# A nanobody at the helical face of FliL

An arginine stood on a helical face of the flagellar protein FliL from Nitrospirota, offering a positive charge at its tip and a long hydrocarbon stem along its side. In the starting model, a nanobody gathered acidic side chains and a leucine around it. All structures and binding effects described here were computed, and none was measured.

Target sequence, possibly a single domain of the protein: MKIFFKRTGGLAAISLSVTLDTDALPAEDSRRLQNLINAVSFFNQPDSLRSAKPGADLFHYEIKAEVEGRIKTIEIDESVVPDIFRPLLDHLIELARVKKK

Starting nanobody, numbered sequentially rather than by an antibody scheme: EVQLVESGGGLVQAGGFLRLSCELRGSTVSDYFTAWFRQAPGKEREFVAGMNSKGGTREFVKGRFTISRDNAKSTVYLQMSSLKPEDTAIYFCARDDLDDGGPSRYEYDYWGRGTQVTVSS

Here is the predicted structure of the unmutated complex.
């Protein structure tokens, strides 16, 4: 499974991103990412969850997943992030912060 | 060693005010993103307000909570007004060394022990 994650926006417009290939990860880390993707039913979600109210300092999220030839990109504005997405986003943010540090 | 020390919590009636303080000991406040989070019983810790190194602010409690700082005192403040019972929580100060100011508690490198705010109806 290949995952691309990007967060943009915020006060300073700092981009935070990570690209992951679960085949290059330890088995436990790979299993955790697979479980998080499955928990949100990723491939059954809308492609875009956008707020009608723009905020200049709001974050915007992009998640692209490729699983066995299926490719999907989901875009989510911070103000409308569903609760079921929060564990996945928190983990991707954590991984992206490790690379940036 | 960096320490974050919150103060100013207490019991207040609905409609009242409080000012919370967070002193950053062993560090400057002007180099990092400093934020307030809160956690009500049985709920996840949630972002309330924050300020980046350049003085830019993000405030999630619209029109009621305002963040400010005093660089000389290495202190960040949360001015809380028009308090409601749903504002009852432990309020935590936190610091993000990347100065990014994300909404997740997992983005913060240092945490205070928290100060209790209780709003009675």
């Amino acid at each position: 499974m290949k995952i691309f994650f990007k967060r943009t926006g915020g006060l300073a417009a700092i981009s935070l991103s990570v690209t992951l290939d679960t085949d290059a990860l330890p088995a436990e880390d790979s299993r955790r990412l697979q479980n998080l993707i499955n928990a949100v039913s990723f491939f059954n979600q809308p492609d875009s969850l956008r707020s009608a109210k723009p905020g200049a300092d709001l974050f915007h999220y992009e998640i692209k997943a490729e699983v066995e030839g299926r490719i999907k990109t989901i875009e989510i504005d911070e103000s409308v992030v569903p609760d079921i997405f929060r564990p996945l986003l928190d983990h991707l943010i954590e991984l992206a912060r490790v690379k940036k540090k | 060693e960096v320490q974050l020390v919150e103060s100013g919590g207490g019991l207040v009636q609905a409609g009242g005010f409080l000012r919370l303080s967070c002193e950053l000991r062993g560090s400057t406040v002007s180099d990092y993103f400093t934020a307030w989070f809160r956690q009500a019983p049985g709920k996840e810790r949630e972002f309330v307000a924050g300020m980046n190194s350049k003085g830019g602010t993000r405030e999630f409690v619209k029109g009621r909570f305002t963040i400010s700082r005093d660089n000389a005192k290495s202190t960040v403040y949360l001015q809380m007004s028009s308090l409601k019972p749903e504002d009852t929580a432990i309020y935590f100060c936190a610091r993000d060394d990347l100065d990014d100011g994300g909404p997740s508690r997992y983005e913060y490198d240092y945490w205070g022990r928290g100060t209790q705010v209780t709003v009675s109806s």

The arginine was target R97. It formed salt bridges with D96 and D109 of the nanobody's CDR3 loop, and binder L98 lay against it. CDR3 also reached target R7 on a strand and D90 on the helical face, while CDR2 approached target F59. Each step mutated the incumbent, the best design up to that point, and was compared with it.

## The flanks of the site

Step 1 combined R58Y and S104F. Binder R58 had hydrogen-bonded to the backbone of target D57 and rested on F59, while binder S104 had hydrogen-bonded to target D90. The calculation strongly disfavored the pair, and no reliable binding pose emerged. Bulky rings may have been poor substitutes for these polar partners, though either mutation could have been responsible.

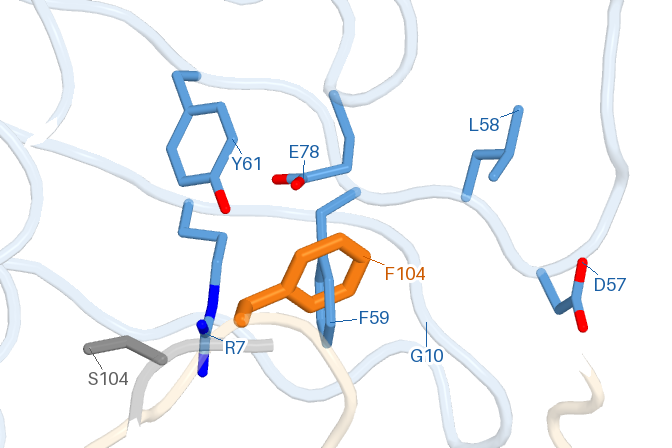
S104F laid onto the earlier pose near target D57, F59 and E78, with the old side chain gray, the new one orange and target residues blue. Throughout, dashed lines are the polar contacts of just the one model drawn; the description keeps to bonds found in a majority of the models.

Step 2 brought D100T and Y106H. Binder D100 had formed a salt bridge with target R7 and touched I14, and binder Y106 had leaned on target D90. This variant was favored by the calculation and became the incumbent. T100 held R7 through a hydrogen bond and kept I14, while H106 kept D90 and added packing and a hydrogen bond with target E94. Elsewhere, binder L98 reached target K100 and binder R58 lost its backbone hydrogen bond. The compact, polar histidine plausibly suited the acidic patch, but its contribution was not isolated.

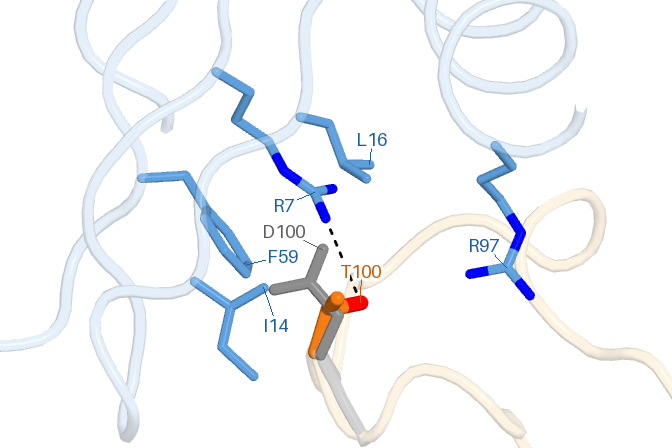
D100T beside target R7, I14 and R97.

## Around target R97

In step 3, D96K accompanied E107I. Binder D96 had been paired with target R97. Binder E107 had bridged to target R7, lain against I93 and R97, and made a backbone hydrogen bond to R97. The result was heavily disfavored, and the complex could not be modelled with confidence. Removing acids and adding a lysine among arginines probably turned attraction into repulsion.

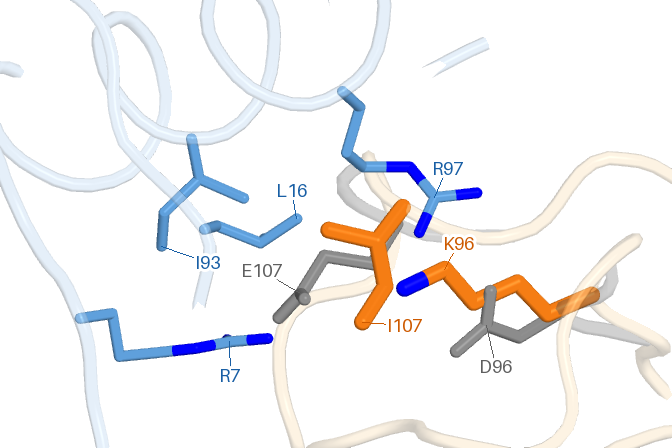
E107I and D96K laid onto the earlier pose near target R7, I93 and R97.

Step 4 made the single mutation L98A, at a binder leucine that had rested on target R97, K100 and K101. The calculation came out strongly against it and gave no dependable pose. Arginine and lysine carry nonpolar stems beneath their charges, and alanine was probably too short to cover them as leucine had.

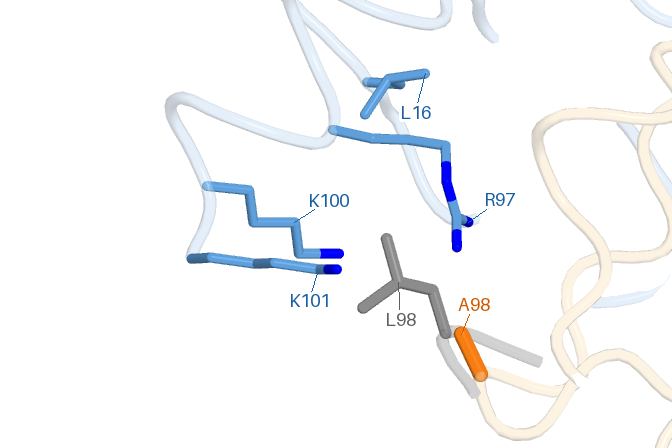
L98A near target R97, K100 and K101.

Step 5 joined L98F to H106Y, replacing the same leucine and the histidine that had touched target D90 and hydrogen-bonded to E94. The combination was sharply disfavored, with the nanobody's placement left uncertain. A flat ring may have fitted the stems less well than branched leucine, although the return to tyrosine could also have contributed.

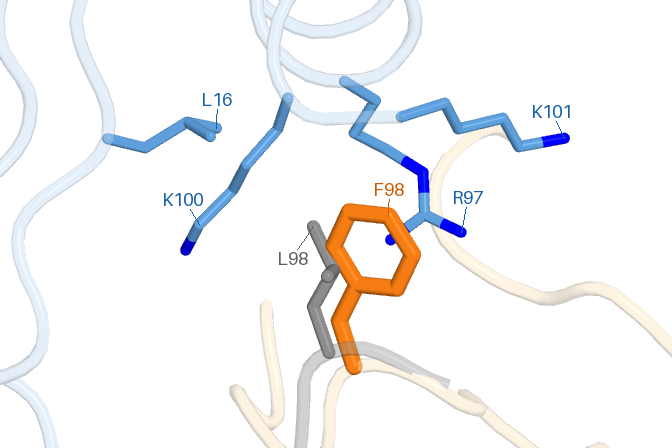
L98F near target L16, R97 and K100.

Step 6 introduced T100D and E107R. Binder T100 had hydrogen-bonded to target R7 and touched I14, and binder E107 had engaged R7, I93 and R97. The calculation disfavored this by a wide margin and found no convincing pose. Aspartate at 100 had been accommodated in the starting design, so the likelier cause was the new arginine facing the target's own arginines.

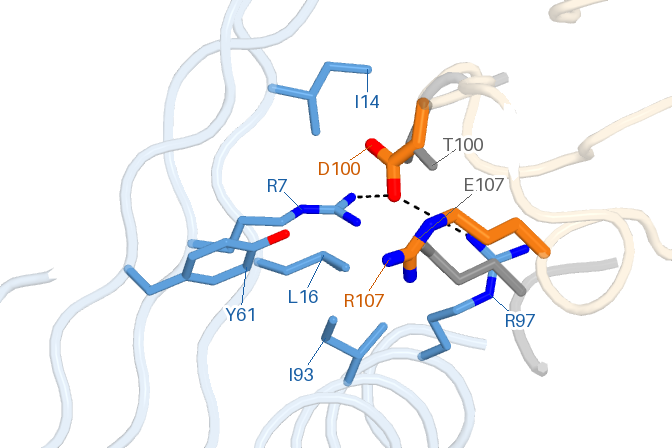
E107R and T100D near target R7, I14 and R97.

Step 7 paired P103I with E107D. Binder P103 had sat on target F59, and the glutamate had bridged to R7 while lying along I93 and R97. Strongly favored by the calculation, the variant took over as incumbent. D107 formed salt bridges with both R7 and R97 and kept the backbone hydrogen bond. I103 lay against target E78, and binder R58 left F59. The shorter acid may have placed its charge better between the arginines, and losing proline may have let the loop resettle. The two effects could not be separated.

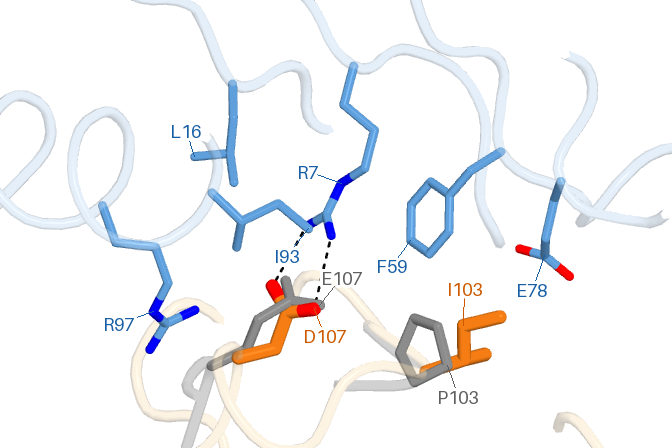
E107D and P103I among target R7, F59, E78 and R97.

## CDR2, target L11 and the basic patch

Step 8 tested T57S with T100R. Binder T57 had only grazed target L11, whereas binder T100 had hydrogen-bonded to target R7. The pair was strongly disfavored and yielded no trustworthy model of the complex. Repulsion between the new arginine and R7 seemed a more likely explanation than the loss of a methyl group at 57.

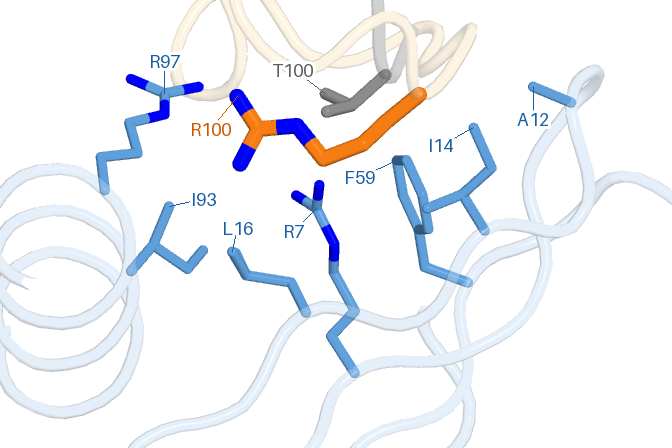
T100R near target R7, I14 and R97.

Step 9 changed one residue, G56I, where the binder's glycine had made only glancing contact with target L11. The calculation disfavored it. The isoleucine did settle against L11, so the contacts alone did not explain the result. Glycine permits backbone angles that other residues resist, and CDR2 may have depended on that freedom.

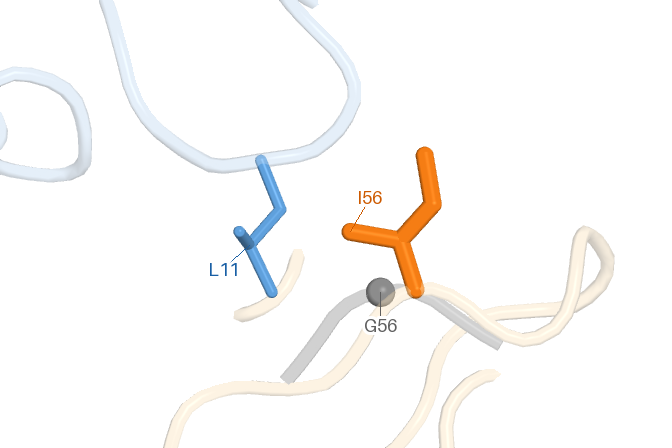
G56I beside target L11.

Step 10 combined R58H and L98W. In the incumbent, binder R58 lay on target L11 and formed a salt bridge with E78, while binder L98 covered target R97, K100 and K101. This variant was heavily disfavored, and its pose was unresolved. The shorter, mostly neutral histidine was unlikely to keep the salt bridge, and tryptophan may have been too broad for the leucine's place.

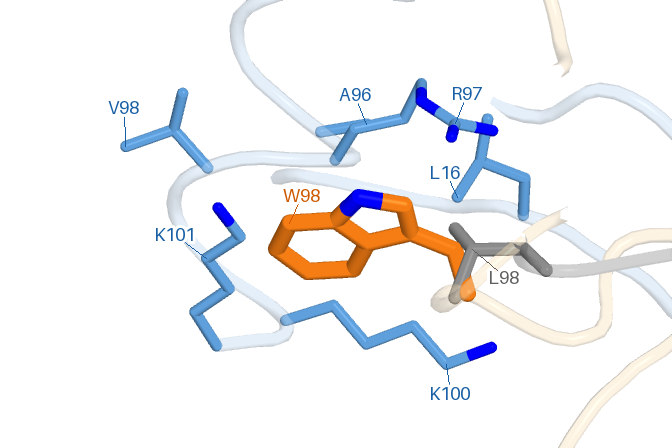
L98W near target R97, K100 and K101.

G101R and D107G made up step 11. Binder G101 had brushed target F59, and binder D107 had bridged target R7 and R97. The calculation went strongly against the pair and could not place the nanobody reliably. Together the mutations removed a central acid and added positive charge, which probably suited this basic surface poorly.

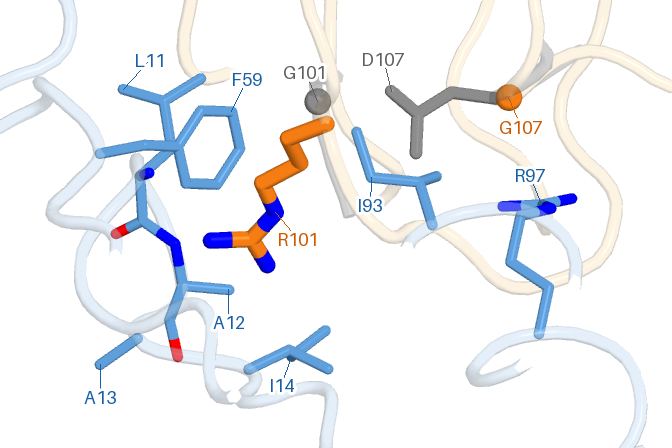
D107G and G101R laid onto the earlier pose near target I14, F59 and R97.

Step 12 applied G56D and R58V to CDR2, where the glycine had skimmed target L11 and the arginine had touched L11 and paired with E78. The variant was disfavored. Both new side chains lay against L11, but the salt bridge to E78 was gone. That loss, the replacement of glycine, or both may have outweighed the packing.

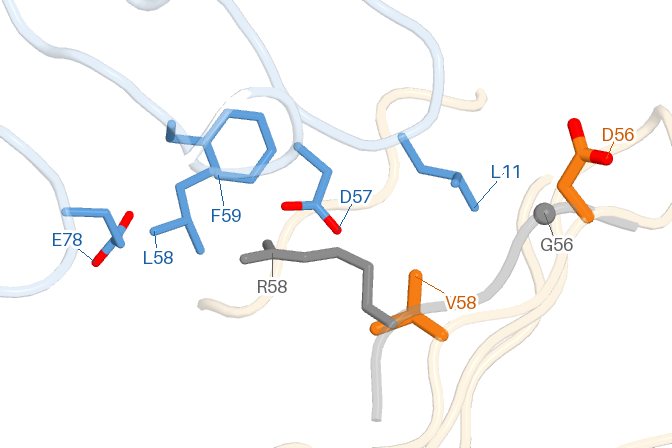
R58V and G56D near target L11, F59 and E78.

## CDR3 along the helical face, with its CDR2 neighbors

Step 13 restored two starting residues through T100D and H106Y. Binder T100 had hydrogen-bonded to target R7, and binder H106 had met D90 and E94, with a hydrogen bond to the latter. The calculation strongly disfavored the reversal. Binder D100 bridged to target R7 and K100, and binder D107 gained packing on R97. However, Y106 touched D90 and E94 without the hydrogen bond, and binder L98 lost target K101. Those losses may have mattered more than the added salt bridges, in agreement with step 2.

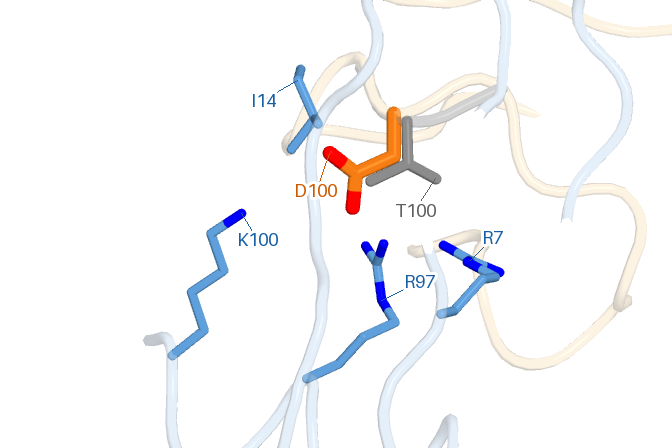
T100D among target R7, R97 and K100.

Step 14 was R105A alone, at a binder arginine that had made no lasting contact with the target. It was favored by the calculation and became the incumbent. The alanine made no lasting contact either, so the interface offered no direct explanation. Less positive charge near a basic surface, or a change in loop shape, might have been involved.

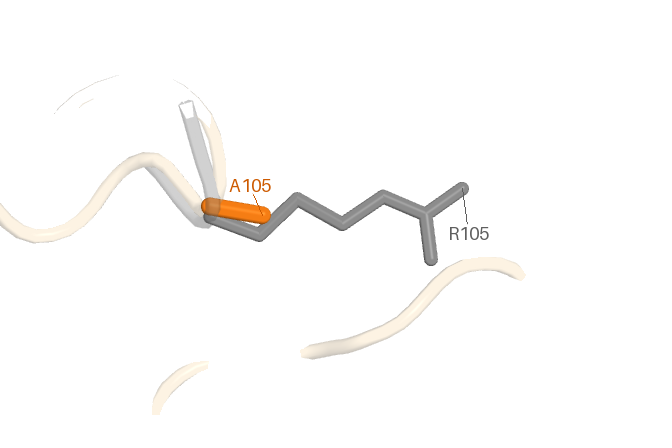
R105A, with no target residue close enough to be drawn.

Step 15 coupled G56P with S104T. Binder G56 had been at the fringe of target L11, and binder S104 had hydrogen-bonded to target D90. The pair was disfavored by a large margin. P56 and binder F33 both met L11, and binder H106 gained a hydrogen bond to D90, but T104 only grazed target R86 and D90. Threonine's extra methyl may have misdirected its hydroxyl, or proline may have strained CDR2.

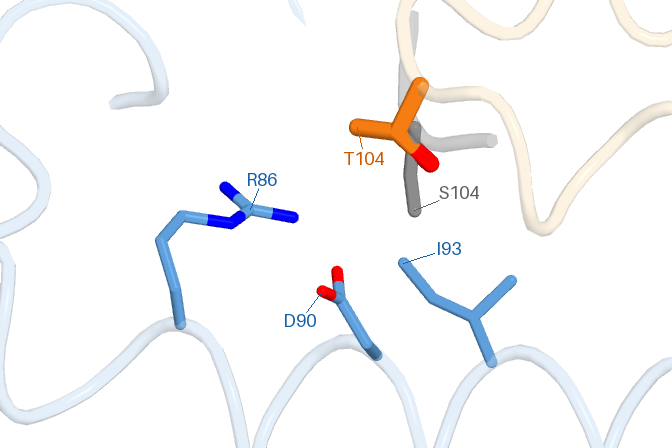
S104T beside target R86, D90 and I93.

In step 16, G56Q came with L98S. The glycine had scarcely reached target L11, while the leucine had spanned target R97, K100 and K101. The calculation sharply disfavored the variant and produced no credible pose. Small, polar serine probably left the stems uncovered, as alanine seemed to have done, and losing glycine may have added to the cost.

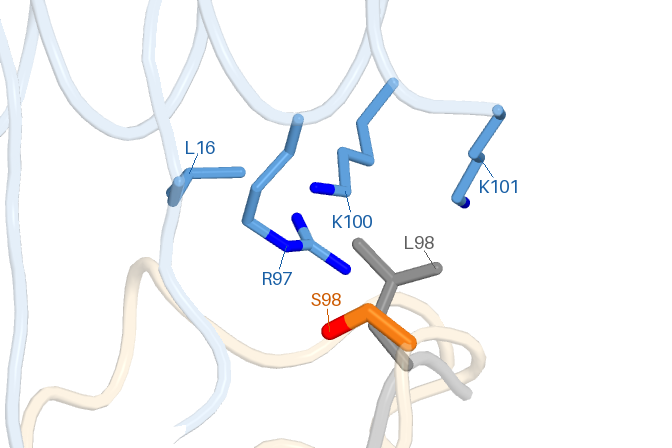
L98S near target R97, K100 and K101.

Step 17 introduced S104K and Y108R. Binder S104 had hydrogen-bonded to target D90, and binder Y108 had lightly touched target R97. Strongly disfavored, the variant had no well-defined pose. Although lysine could in principle pair with D90, it may have been too long here, and both mutations brought positive charge toward a face rich in arginine.

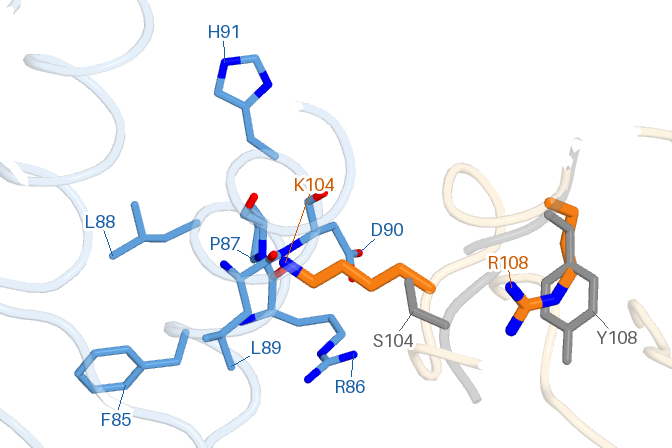
S104K and Y108R laid onto the earlier pose near target R86, D90 and H91.

Step 18 made T57K, at a binder threonine in marginal contact with target L11. The calculation neither favored nor disfavored it appreciably, and the incumbent was kept. Lysine touched L11 just as lightly, which suggested that this side chain lay largely outside the interface.

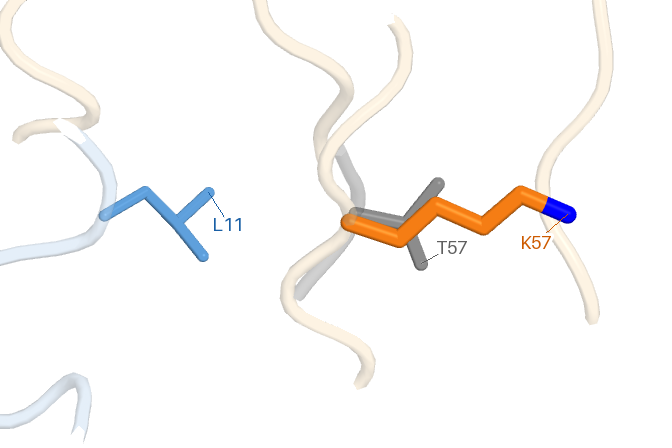
T57K near target L11.

Step 19 combined T57M and D107Y, replacing that same threonine and the aspartate that had bridged target R7 and R97. The calculation heavily disfavored the pair and settled on no reliable pose. Since position 57 had tolerated lysine, the more probable cause was the exchange of a compact acid for a large, neutral ring.

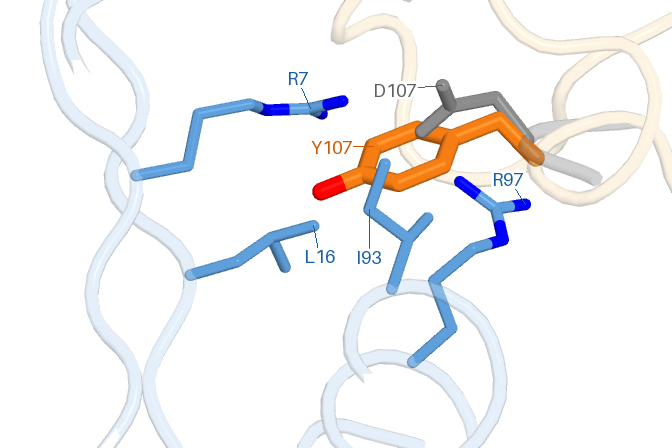
D107Y laid onto the earlier pose near target R7, I93 and R97.

## The assembled interface

The best design overall was the incumbent from step 14, carrying D100T, P103I, R105A, Y106H and E107D. The calculation strongly favored it over the start, and its predicted interface was confident.

Final nanobody: EVQLVESGGGLVQAGGFLRLSCELRGSTVSDYFTAWFRQAPGKEREFVAGMNSKGGTREFVKGRFTISRDNAKSTVYLQMSSLKPEDTAIYFCARDDLDTGGISAHDYDYWGRGTQVTVSS

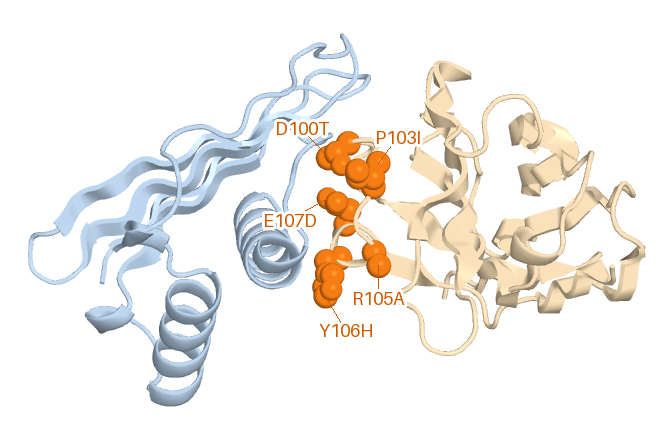
The whole final complex, with the target pale blue, the binder pale orange and the side chains that differ from the start as orange spheres.

## What the target asked of a binder

The predictions favored acids around the target's basic residues: binder D96 against R97, D109 against R97 and K101, and D107 between R7 and R97. Every variant lacking an acid at 107 was strongly disfavored, though each carried a second mutation, and D109 was never varied. At binder 98, the predictions favored a medium-sized aliphatic side chain, leucine, across target R97, K100 and K101. Smaller and aromatic replacements all fared poorly, with only alanine tested alone.

Around this center, the favored designs used compact hydrogen-bonding residues: binder T100 at target R7, S104 at D90 and H106 at E94, with T100 and H106 supported as a pair. Binder I103, which arrived with D107, lay against target E78. In CDR2, N52 and R58 rested on target L11, and R58 also paired with E78. Glycine was preferred at 56, while 57 tolerated lysine, and alanine was preferred to arginine at 105.

The predictions argued against adding positive charge to CDR3, putting bulky rings in place of its small polar residues, and assuming that an extra contact would by itself improve a design.